A binder at this site on the YCII-related domain-containing protein faced a mixed chemical problem. Nonpolar side chains and proline rings, which favor burial, lay beside acidic and amide groups, which give up water readily only when offered a polar partner.

Target sequence: MNRLMIIARLHEGAHDEAEELIAKGPPFDVEELGFHRHAAYLTAGEVAFLFEAPEVEWIVNDIVDDPVMAAAFGPWQKLIDGPPRIAHERFYWSRDSNKLGVGLGV

Starting nanobody (VHH) sequence: QVQLVETGGGLVQPGGSLKLSCAASGSSVSRYIMGWYRQAPGKQRELVATMWGNFGTYSEDSVKGRFTISRDNAKNTVYLQMNSLKPEDTAVYYCNAESIPEYGLEYWGQGTQVTVSS

Predicted structure:
Amino acid sequence: MNRLMIIARLHEGAHDEAEELIAKGPPFDVEELGFHRHAAYLTAGEVAFLFEAPEVEWIVNDIVDDPVMAAAFGPWQKLIDGPPRIAHERFYWSRDSNKLGVGLGV
Amino acid sequence: QVQLVETGGGLVQPGGSLKLSCAASGSSVSRYIMGWYRQAPGKQRELVATMWGNFGTYSEDSVKGRFTISRDNAKNTVYLQMNSLKPEDTAVYYCNAESIPEYGLEYWGQGTQVTVSS
Repeated sequence: MNRLMIIARLHEGAHDEAEELIAKGPPFDVEELGFHRHAAYLTAGEVAFLFEAPEVEWIVNDIVDDPVMAAAFGPWQKLIDGPPRIAHERFYWSRDSNKLGVGLGV
Repeated sequence: QVQLVETGGGLVQPGGSLKLSCAASGSSVSRYIMGWYRQAPGKQRELVATMWGNFGTYSEDSVKGRFTISRDNAKNTVYLQMNSLKPEDTAVYYCNAESIPEYGLEYWGQGTQVTVSS
């Protein structure tokens, strides 16, 4: 079970539109794609998306390669200023991981 | 393992155009974040344009509107169309393939020289 974060800079003035897109929910079925958790974060100038799943990096790689998924993200393309960036997990702790025996990076 | 070979560089006058090609073998370009970088003498290598699979393309501000990244999956090739070339575009241009699943894993071509002078 791993986490991956995608971070992107927003165009000046795009914050409110980004908030509206987030409020509509993700443009994909999170359970069907095998995600266990998904979250979105906003600052004044950036958006970040958290994905959690077994082998999450491969799921995201397949999505990026999928033209149907790319079309579903079309509204975000207009708001993002520059290439997205990937943040890879370096440390993770959760209160419940000790109870379930969950380990980081195997 | 992917191998990248750039072609299409050369000498061109200001205002001219060139189209660079990056032929890949060993794996499909669609599986990677593909990018073009450039390095001028005495400067650090810098991103010029990148393609995030089918999600979109992005260009550095100094080349936006002049340079376009594209790909042909059937030929397993990525392109950089360079228009309205300026002397400051003079550099060695490198193709890059970055893996999403494997942090820090990148593949580089050997580069092609672009020289813009009158």

All structures and binding outcomes here were computed rather than measured. Residues are numbered sequentially along each chain, not by an antibody convention.

Of the nanobody's three binding loops, CDR1 initially reached target Asp65, CDR2 covered the surface around Val64, Phe73 and Pro84, and CDR3 met Asn61, Ile86 and their neighbors. Each trial applied mutations chosen by a script to the best design so far, called the reference.

## Trial 1: F55W and G56H

Both mutations lay in CDR2, where Phe55 packed against target Ile63, Val64, Met69, Ala70 and Phe73, and Gly56 grazed Gln77. The pair was predicted to be tolerated without benefit, so the starting design remained the reference.

Trp55 contacted target Val64, Phe73, Ile80 and Pro84, while His56 met Gln77, Ile80 and Pro84. Binder Thr50 and Tyr58 lost proline contacts, which may have offset the new packing.

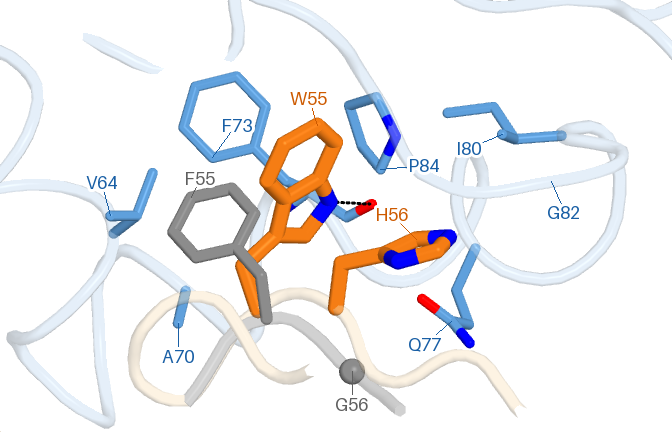
F55W and G56H near target Val64, Phe73 and Gln77, with old side chains gray, new ones orange and target residues blue. Only one of the repeated predictions is pictured each time, with dashes for its possible hydrogen bonds; the text goes by what most predictions agree on, which may be fewer bonds.

## Trial 2: N54H and P101R

In CDR2, Asn54 hydrogen-bonded to the backbones of target Val64 and Asp65 and touched Pro67. In CDR3, Pro101 rested on target Trp58 and Asn61. The result was a predicted gain, and both mutations entered the reference.

His54 kept the backbone bond to Val64 and packed against Asp65 and Pro67. Arg101 formed a salt bridge with target Glu55 and lay along Glu57 and Trp58. A positive charge plausibly suited this acidic patch, although neither mutation was tested alone.

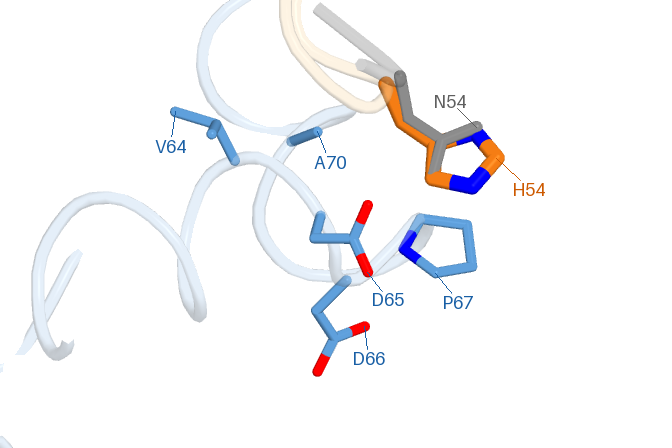
N54H beside target Val64, Asp65 and Pro67.

## Trial 3: S99Y and I100R

In CDR3, Ser99 only brushed target His88, whereas Ile100 packed against Glu57, Asn61 and Ile86. Replacing both was predicted to be severely damaging, and the reference stood.

The variant could not be placed reliably on the target, so its contacts were unknown. Putting a charge into a partly nonpolar site was one possible cause, and the bulk of tyrosine another.

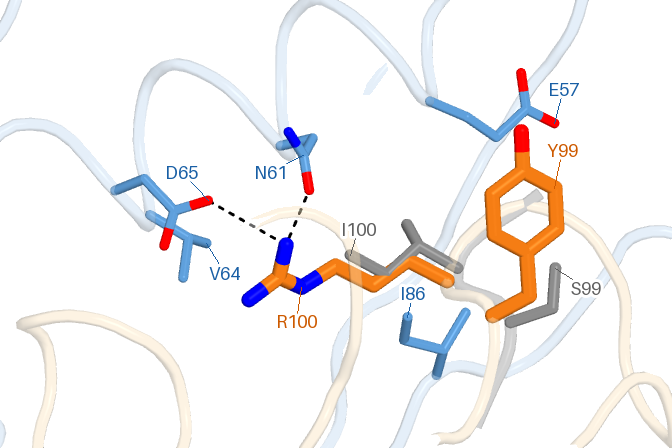
S99Y and I100R with target Glu57, Asn61, Val64 and Ile86.

## Trial 4: S30L and R101K

Ser30 in CDR1 made a backbone hydrogen bond to target Asn61, and Arg101 engaged target Glu55, Glu57 and Trp58. These mutations were predicted to destabilize the complex and were dropped.

Leu30 preserved the backbone bond, but Lys101 retained only Glu57. Arginine's longer reach and flat guanidinium group may have supplied what charge alone could not, though leucine could also have carried a cost.

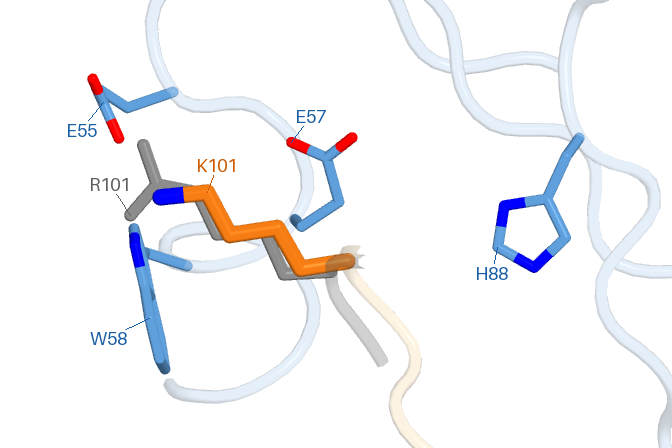
R101K among target Glu55, Glu57 and Trp58.

## Trial 5: F55R and R101N

In the reference, Phe55 now lay against target Phe73, Ile80 and Pro84, while Arg101 paired with Glu55. A large predicted loss followed, and neither mutation was kept.

No dependable bound arrangement emerged. The pair had introduced charge at a hydrophobic contact and removed it beside an acidic patch, and either change might have hurt.

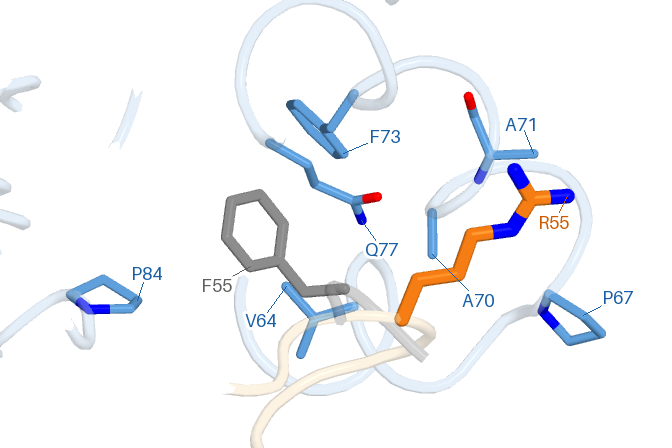
F55R, laid onto the earlier design's pose, near target Val64, Phe73 and Pro84.

## Trial 6: S99R

Binder Ser99, with its marginal contact to target His88, was this time mutated alone. Arginine was predicted to be damaging, leaving the reference unchanged.

Arg99 scarcely reached target Asn61. Elsewhere, binder Lys64 gained a salt bridge to target Asp81, but binder Asp61 approached that same negative charge, and Ser30, Arg31 and Ile33 lost contacts. These scattered changes suggested an unfavorable shift of the whole nanobody.

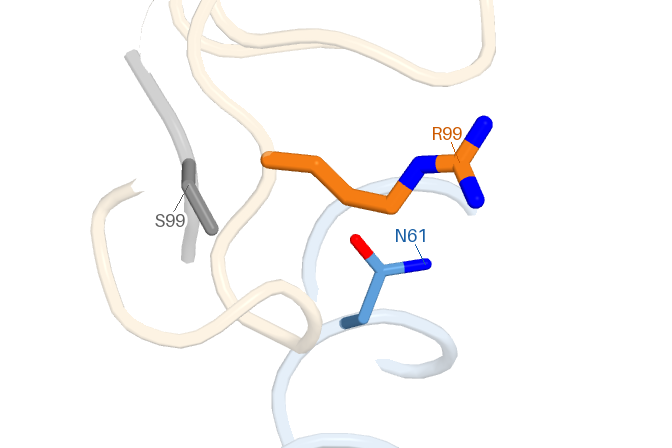
S99R next to target Asn61.

## Trial 7: F55L and Y58W

Within CDR2, Phe55 touched target Phe73, Ile80 and Pro84, and Tyr58 covered Gly82 and Pro83. Together the mutations were predicted to stabilize the complex, and both were carried forward.

Leu55 settled against target Val64, Ala70 and Phe73, keeping a backbone hydrogen bond to Gln77. Binder Trp58 spanned Gly82, Pro83 and Pro84 and hydrogen-bonded to the Gly82 backbone. The two probably divided the surface well, with leucine on the nonpolar helical residues and the broad indole on the proline-rich loop.

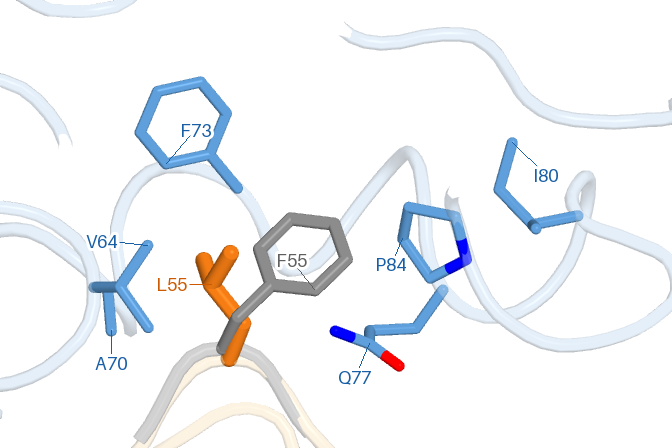
F55L facing target Val64, Ala70 and Phe73.

## Trial 8: W58T

Threonine replaced the binder's new Trp58, which lay across the target loop from Gly82 to Pro84. This brought a predicted loss, so tryptophan stayed.

Thr58 made no persistent target contact, and binder Trp52 lost its packing against Pro84 and Arg85. Threonine was probably too short to reach the loop. This supported a large ring here, without showing how much tryptophan had added over tyrosine.

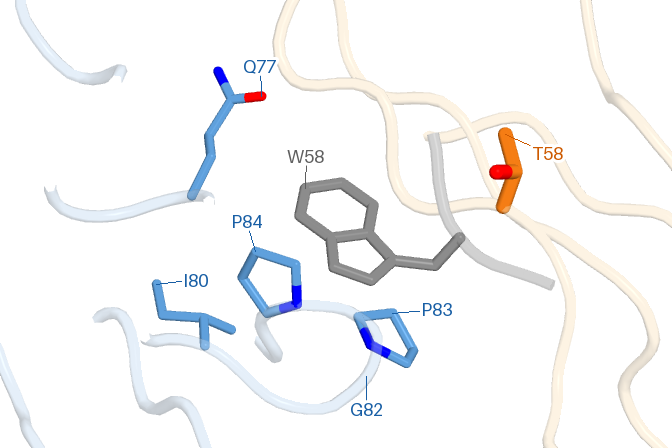
W58T by target Gly82, Pro83 and Pro84.

## Trial 9: S99D and I100R

Ser99 skimmed target Ile86 and His88, while Ile100 sat among Asn61, Val64 and Ile86. The combination was predicted to destabilize the complex greatly and was discarded.

Asp99 found no steady partner. Arg100 hydrogen-bonded to Asn61 and still touched Ile86, but no longer met Val64. Poorer nonpolar packing may have combined with the cost of adding an acid near an already acidic target.

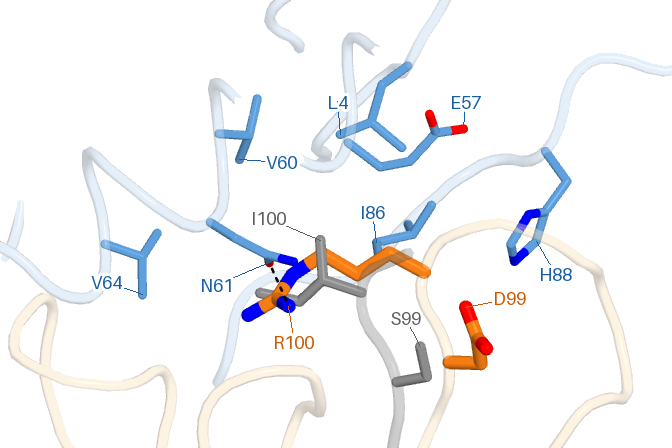
S99D and I100R near target Asn61, Val64, Ile86 and His88.

## Trial 10: G53F

Gly53 in CDR2 made only glancing contact with target Val64. Phenylalanine was predicted to be tolerated, with no clear change, and the reference kept glycine.

Phe53 packed against Val64, and binder Arg31 gained salt bridges to target Asp62 and Asp65. However, binder Ile33, Trp52 and His54 each gave up some packing, so the changes may have canceled out.

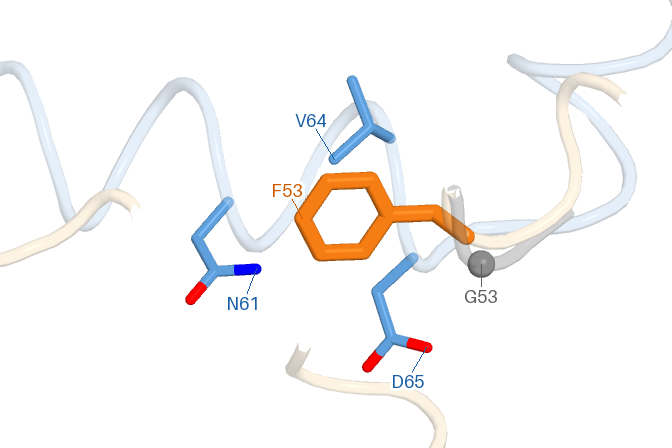
G53F alongside target Asn61, Val64 and Asp65.

## Trial 11: I100K

This mutation changed only Ile100, which contacted target Asn61, Val64 and Ile86. Lysine was predicted to be damaging and was not adopted.

Like arginine before it, Lys100 hydrogen-bonded to Asn61 and kept Ile86 but lost Val64. Neighboring Arg101 also lost packing against target Trp58 and Asn61. A new polar bond apparently could not replace the fit of a branched, nonpolar side chain.

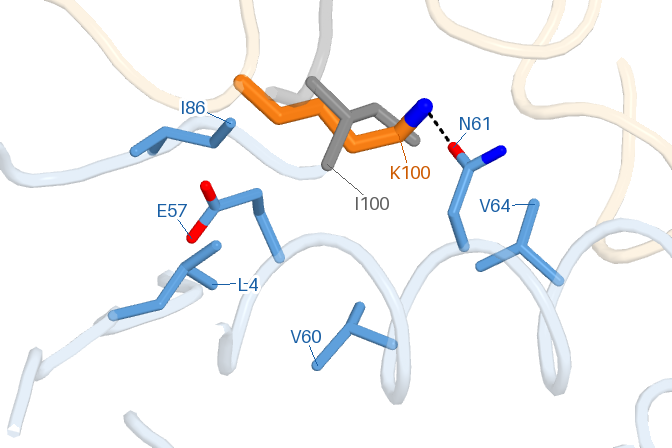
I100K amid target Asn61, Val64 and Ile86.

## Trial 12: W52I

Trp52 in CDR2 spread across target Ile6, Pro84, Arg85 and Ile86. The smaller isoleucine was predicted to be advantageous and became part of the reference.

Ile52 touched only Pro84, so its own contacts did not explain the gain. Binder Arg31, however, acquired a backbone hydrogen bond to target Asn61, a salt bridge with Asp62 and packing against Asp65. Removing bulk may have let CDR1 seat better, although similar Arg31 contacts had brought no net benefit with G53F.

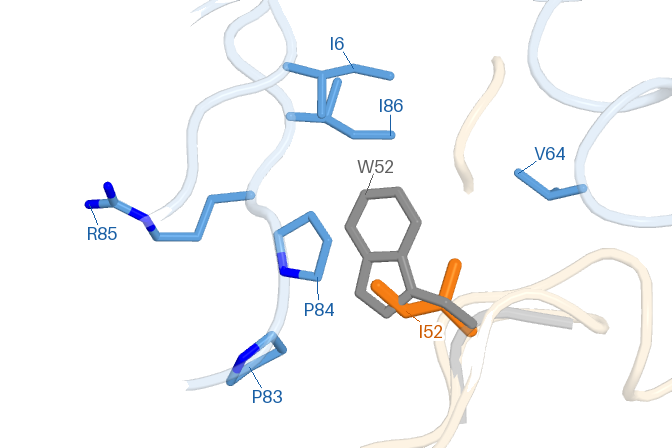
W52I opposite target Ile6, Pro84, Arg85 and Ile86.

## Trial 13: S30K and Y103Q

Ser30 now hydrogen-bonded to target Asp65, and Tyr103 in CDR3 leaned on His88 and Arg90. The predicted loss was large, and both original residues stayed.

Lys30 formed a salt bridge with Asp65, but binder Arg31 lost its bridges to Asp62 and Asp65. Gln103 kept tyrosine's partners. Lysine may have displaced its neighbor from the acidic patch, though losing the aromatic ring could also have mattered.

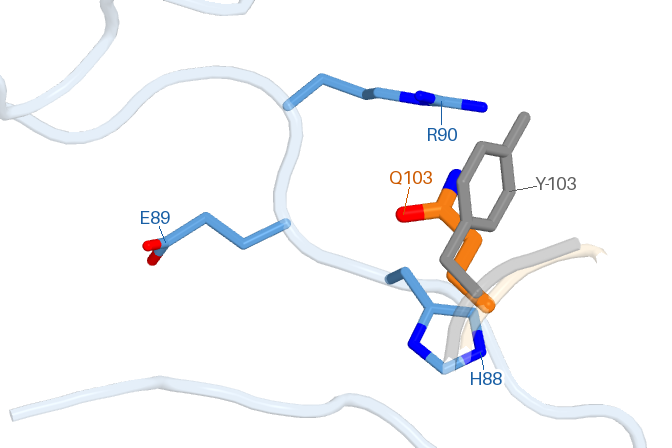
Y103Q beside target His88, Glu89 and Arg90.

## Trial 14: G53S and S99V

Gly53 and Ser99 lay at the very limit of contact with target Val64 and His88, respectively. Their joint replacement was predicted to be highly damaging, and the reference held.

Modelling gave no trustworthy placement, leaving no contacts to explain the result. Since position 53 had accepted phenylalanine in an earlier reference, a strict need for glycine seemed unlikely. Valine might have disturbed CDR3's shape, but its effect was not isolated.

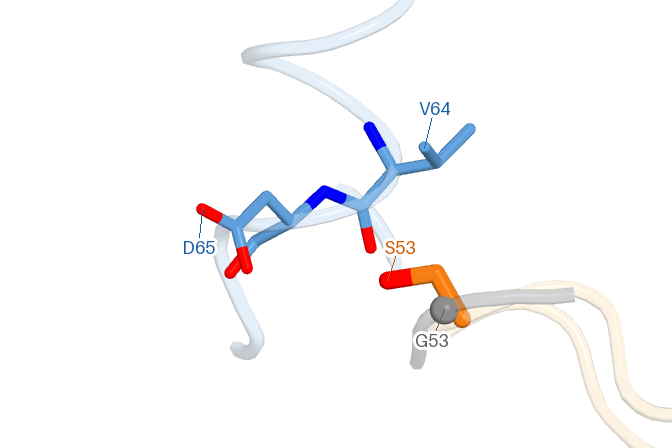
G53S, laid onto the earlier design's pose, near target Val64 and Asp65.

## Trial 15: S30Y and I100V

Ser30 supplied a hydrogen bond to target Asp65, and Ile100 bridged Asn61, Val64 and Ile86. These mutations were predicted to destabilize the complex sharply and were set aside.

Tyr30 touched Asp65 without the hydrogen bond, Val100 reached only Ile86, and binder Arg31 lost contacts with Asn61, Asp62 and Asp65. Crowding in CDR1 and shortened reach in CDR3 were both plausible causes.

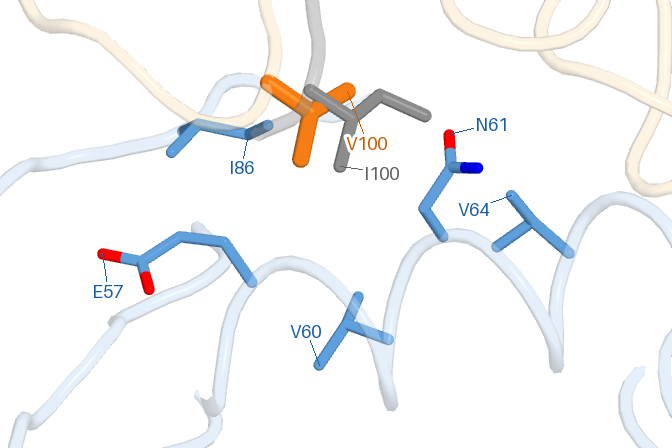
I100V with target Asn61, Val64 and Ile86.

## Trial 16: I52D and I100F

Ile52 rested on target Pro84, and Ile100 on Asn61, Val64 and Ile86. Mutating both produced a large predicted loss, so the isoleucines remained.

The bound arrangement was too uncertain to read. Aspartate would be costly to bury against proline, and phenylalanine may have been too bulky despite being nonpolar.

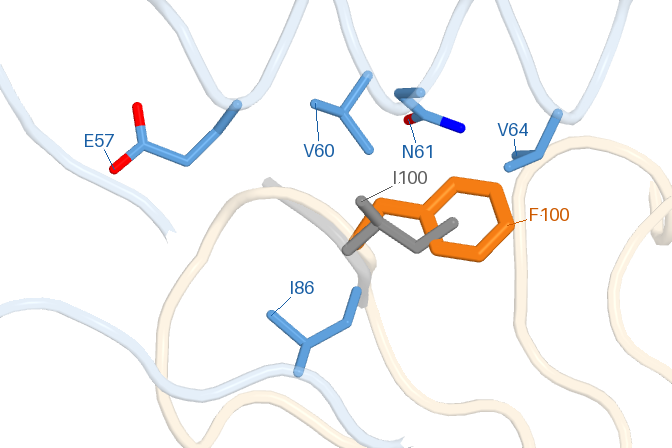
I100F, laid onto the earlier design's pose, among target Asn61, Val64 and Ile86.

## The final design and the target's preferences

The best design came from trial 12 and carried W52I, N54H, F55L, Y58W and P101R. It represented a large predicted gain over the start, with a confidently modelled interface.

Final sequence: QVQLVETGGGLVQPGGSLKLSCAASGSSVSRYIMGWYRQAPGKQRELVATMIGHLGTWSEDSVKGRFTISRDNAKNTVYLQMNSLKPEDTAVYYCNAESIREYGLEYWGQGTQVTVSS

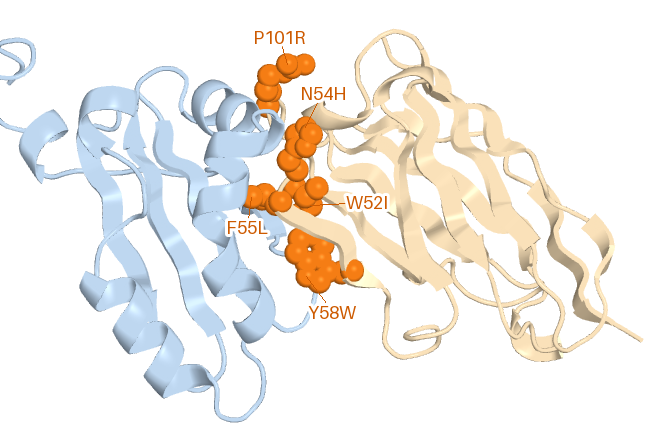
The whole final complex, with the target pale blue, the binder pale orange and side chains that differ from the start as orange spheres.

The predictions favored a nonpolar center with carefully sized side chains: binder Ile100 against target Val64 and Ile86, Leu55 against Val64, Ala70 and Phe73, and compact Ile52 on Pro84. Binder Ile33 and Thr50 added packing, and a large aromatic at position 58 covered the proline-rich loop.

Around that center, they favored polar partners for the target's acidic helix. Small Ser30 bonded to target Asp65, Arg31 paired with Asp62 and Asp65, and His54 held a backbone bond to Val64. Arg101 finished against target Glu57, Trp58 and Asn61, without its earlier Glu55 bridge, while Tyr103 covered His88 and Arg90. Several of these preferences rested on paired mutations or on contacts alone.

The predictions argued against charge at binder position 100, a short side chain at 58, and replacing Ser99 despite its sparse contacts. Less certainly, they disfavored bulk at 30, charge at 52 or 55, and resizing Ile100. An added hydrogen bond or salt bridge was no assurance of a predicted gain when neighboring contacts were lost.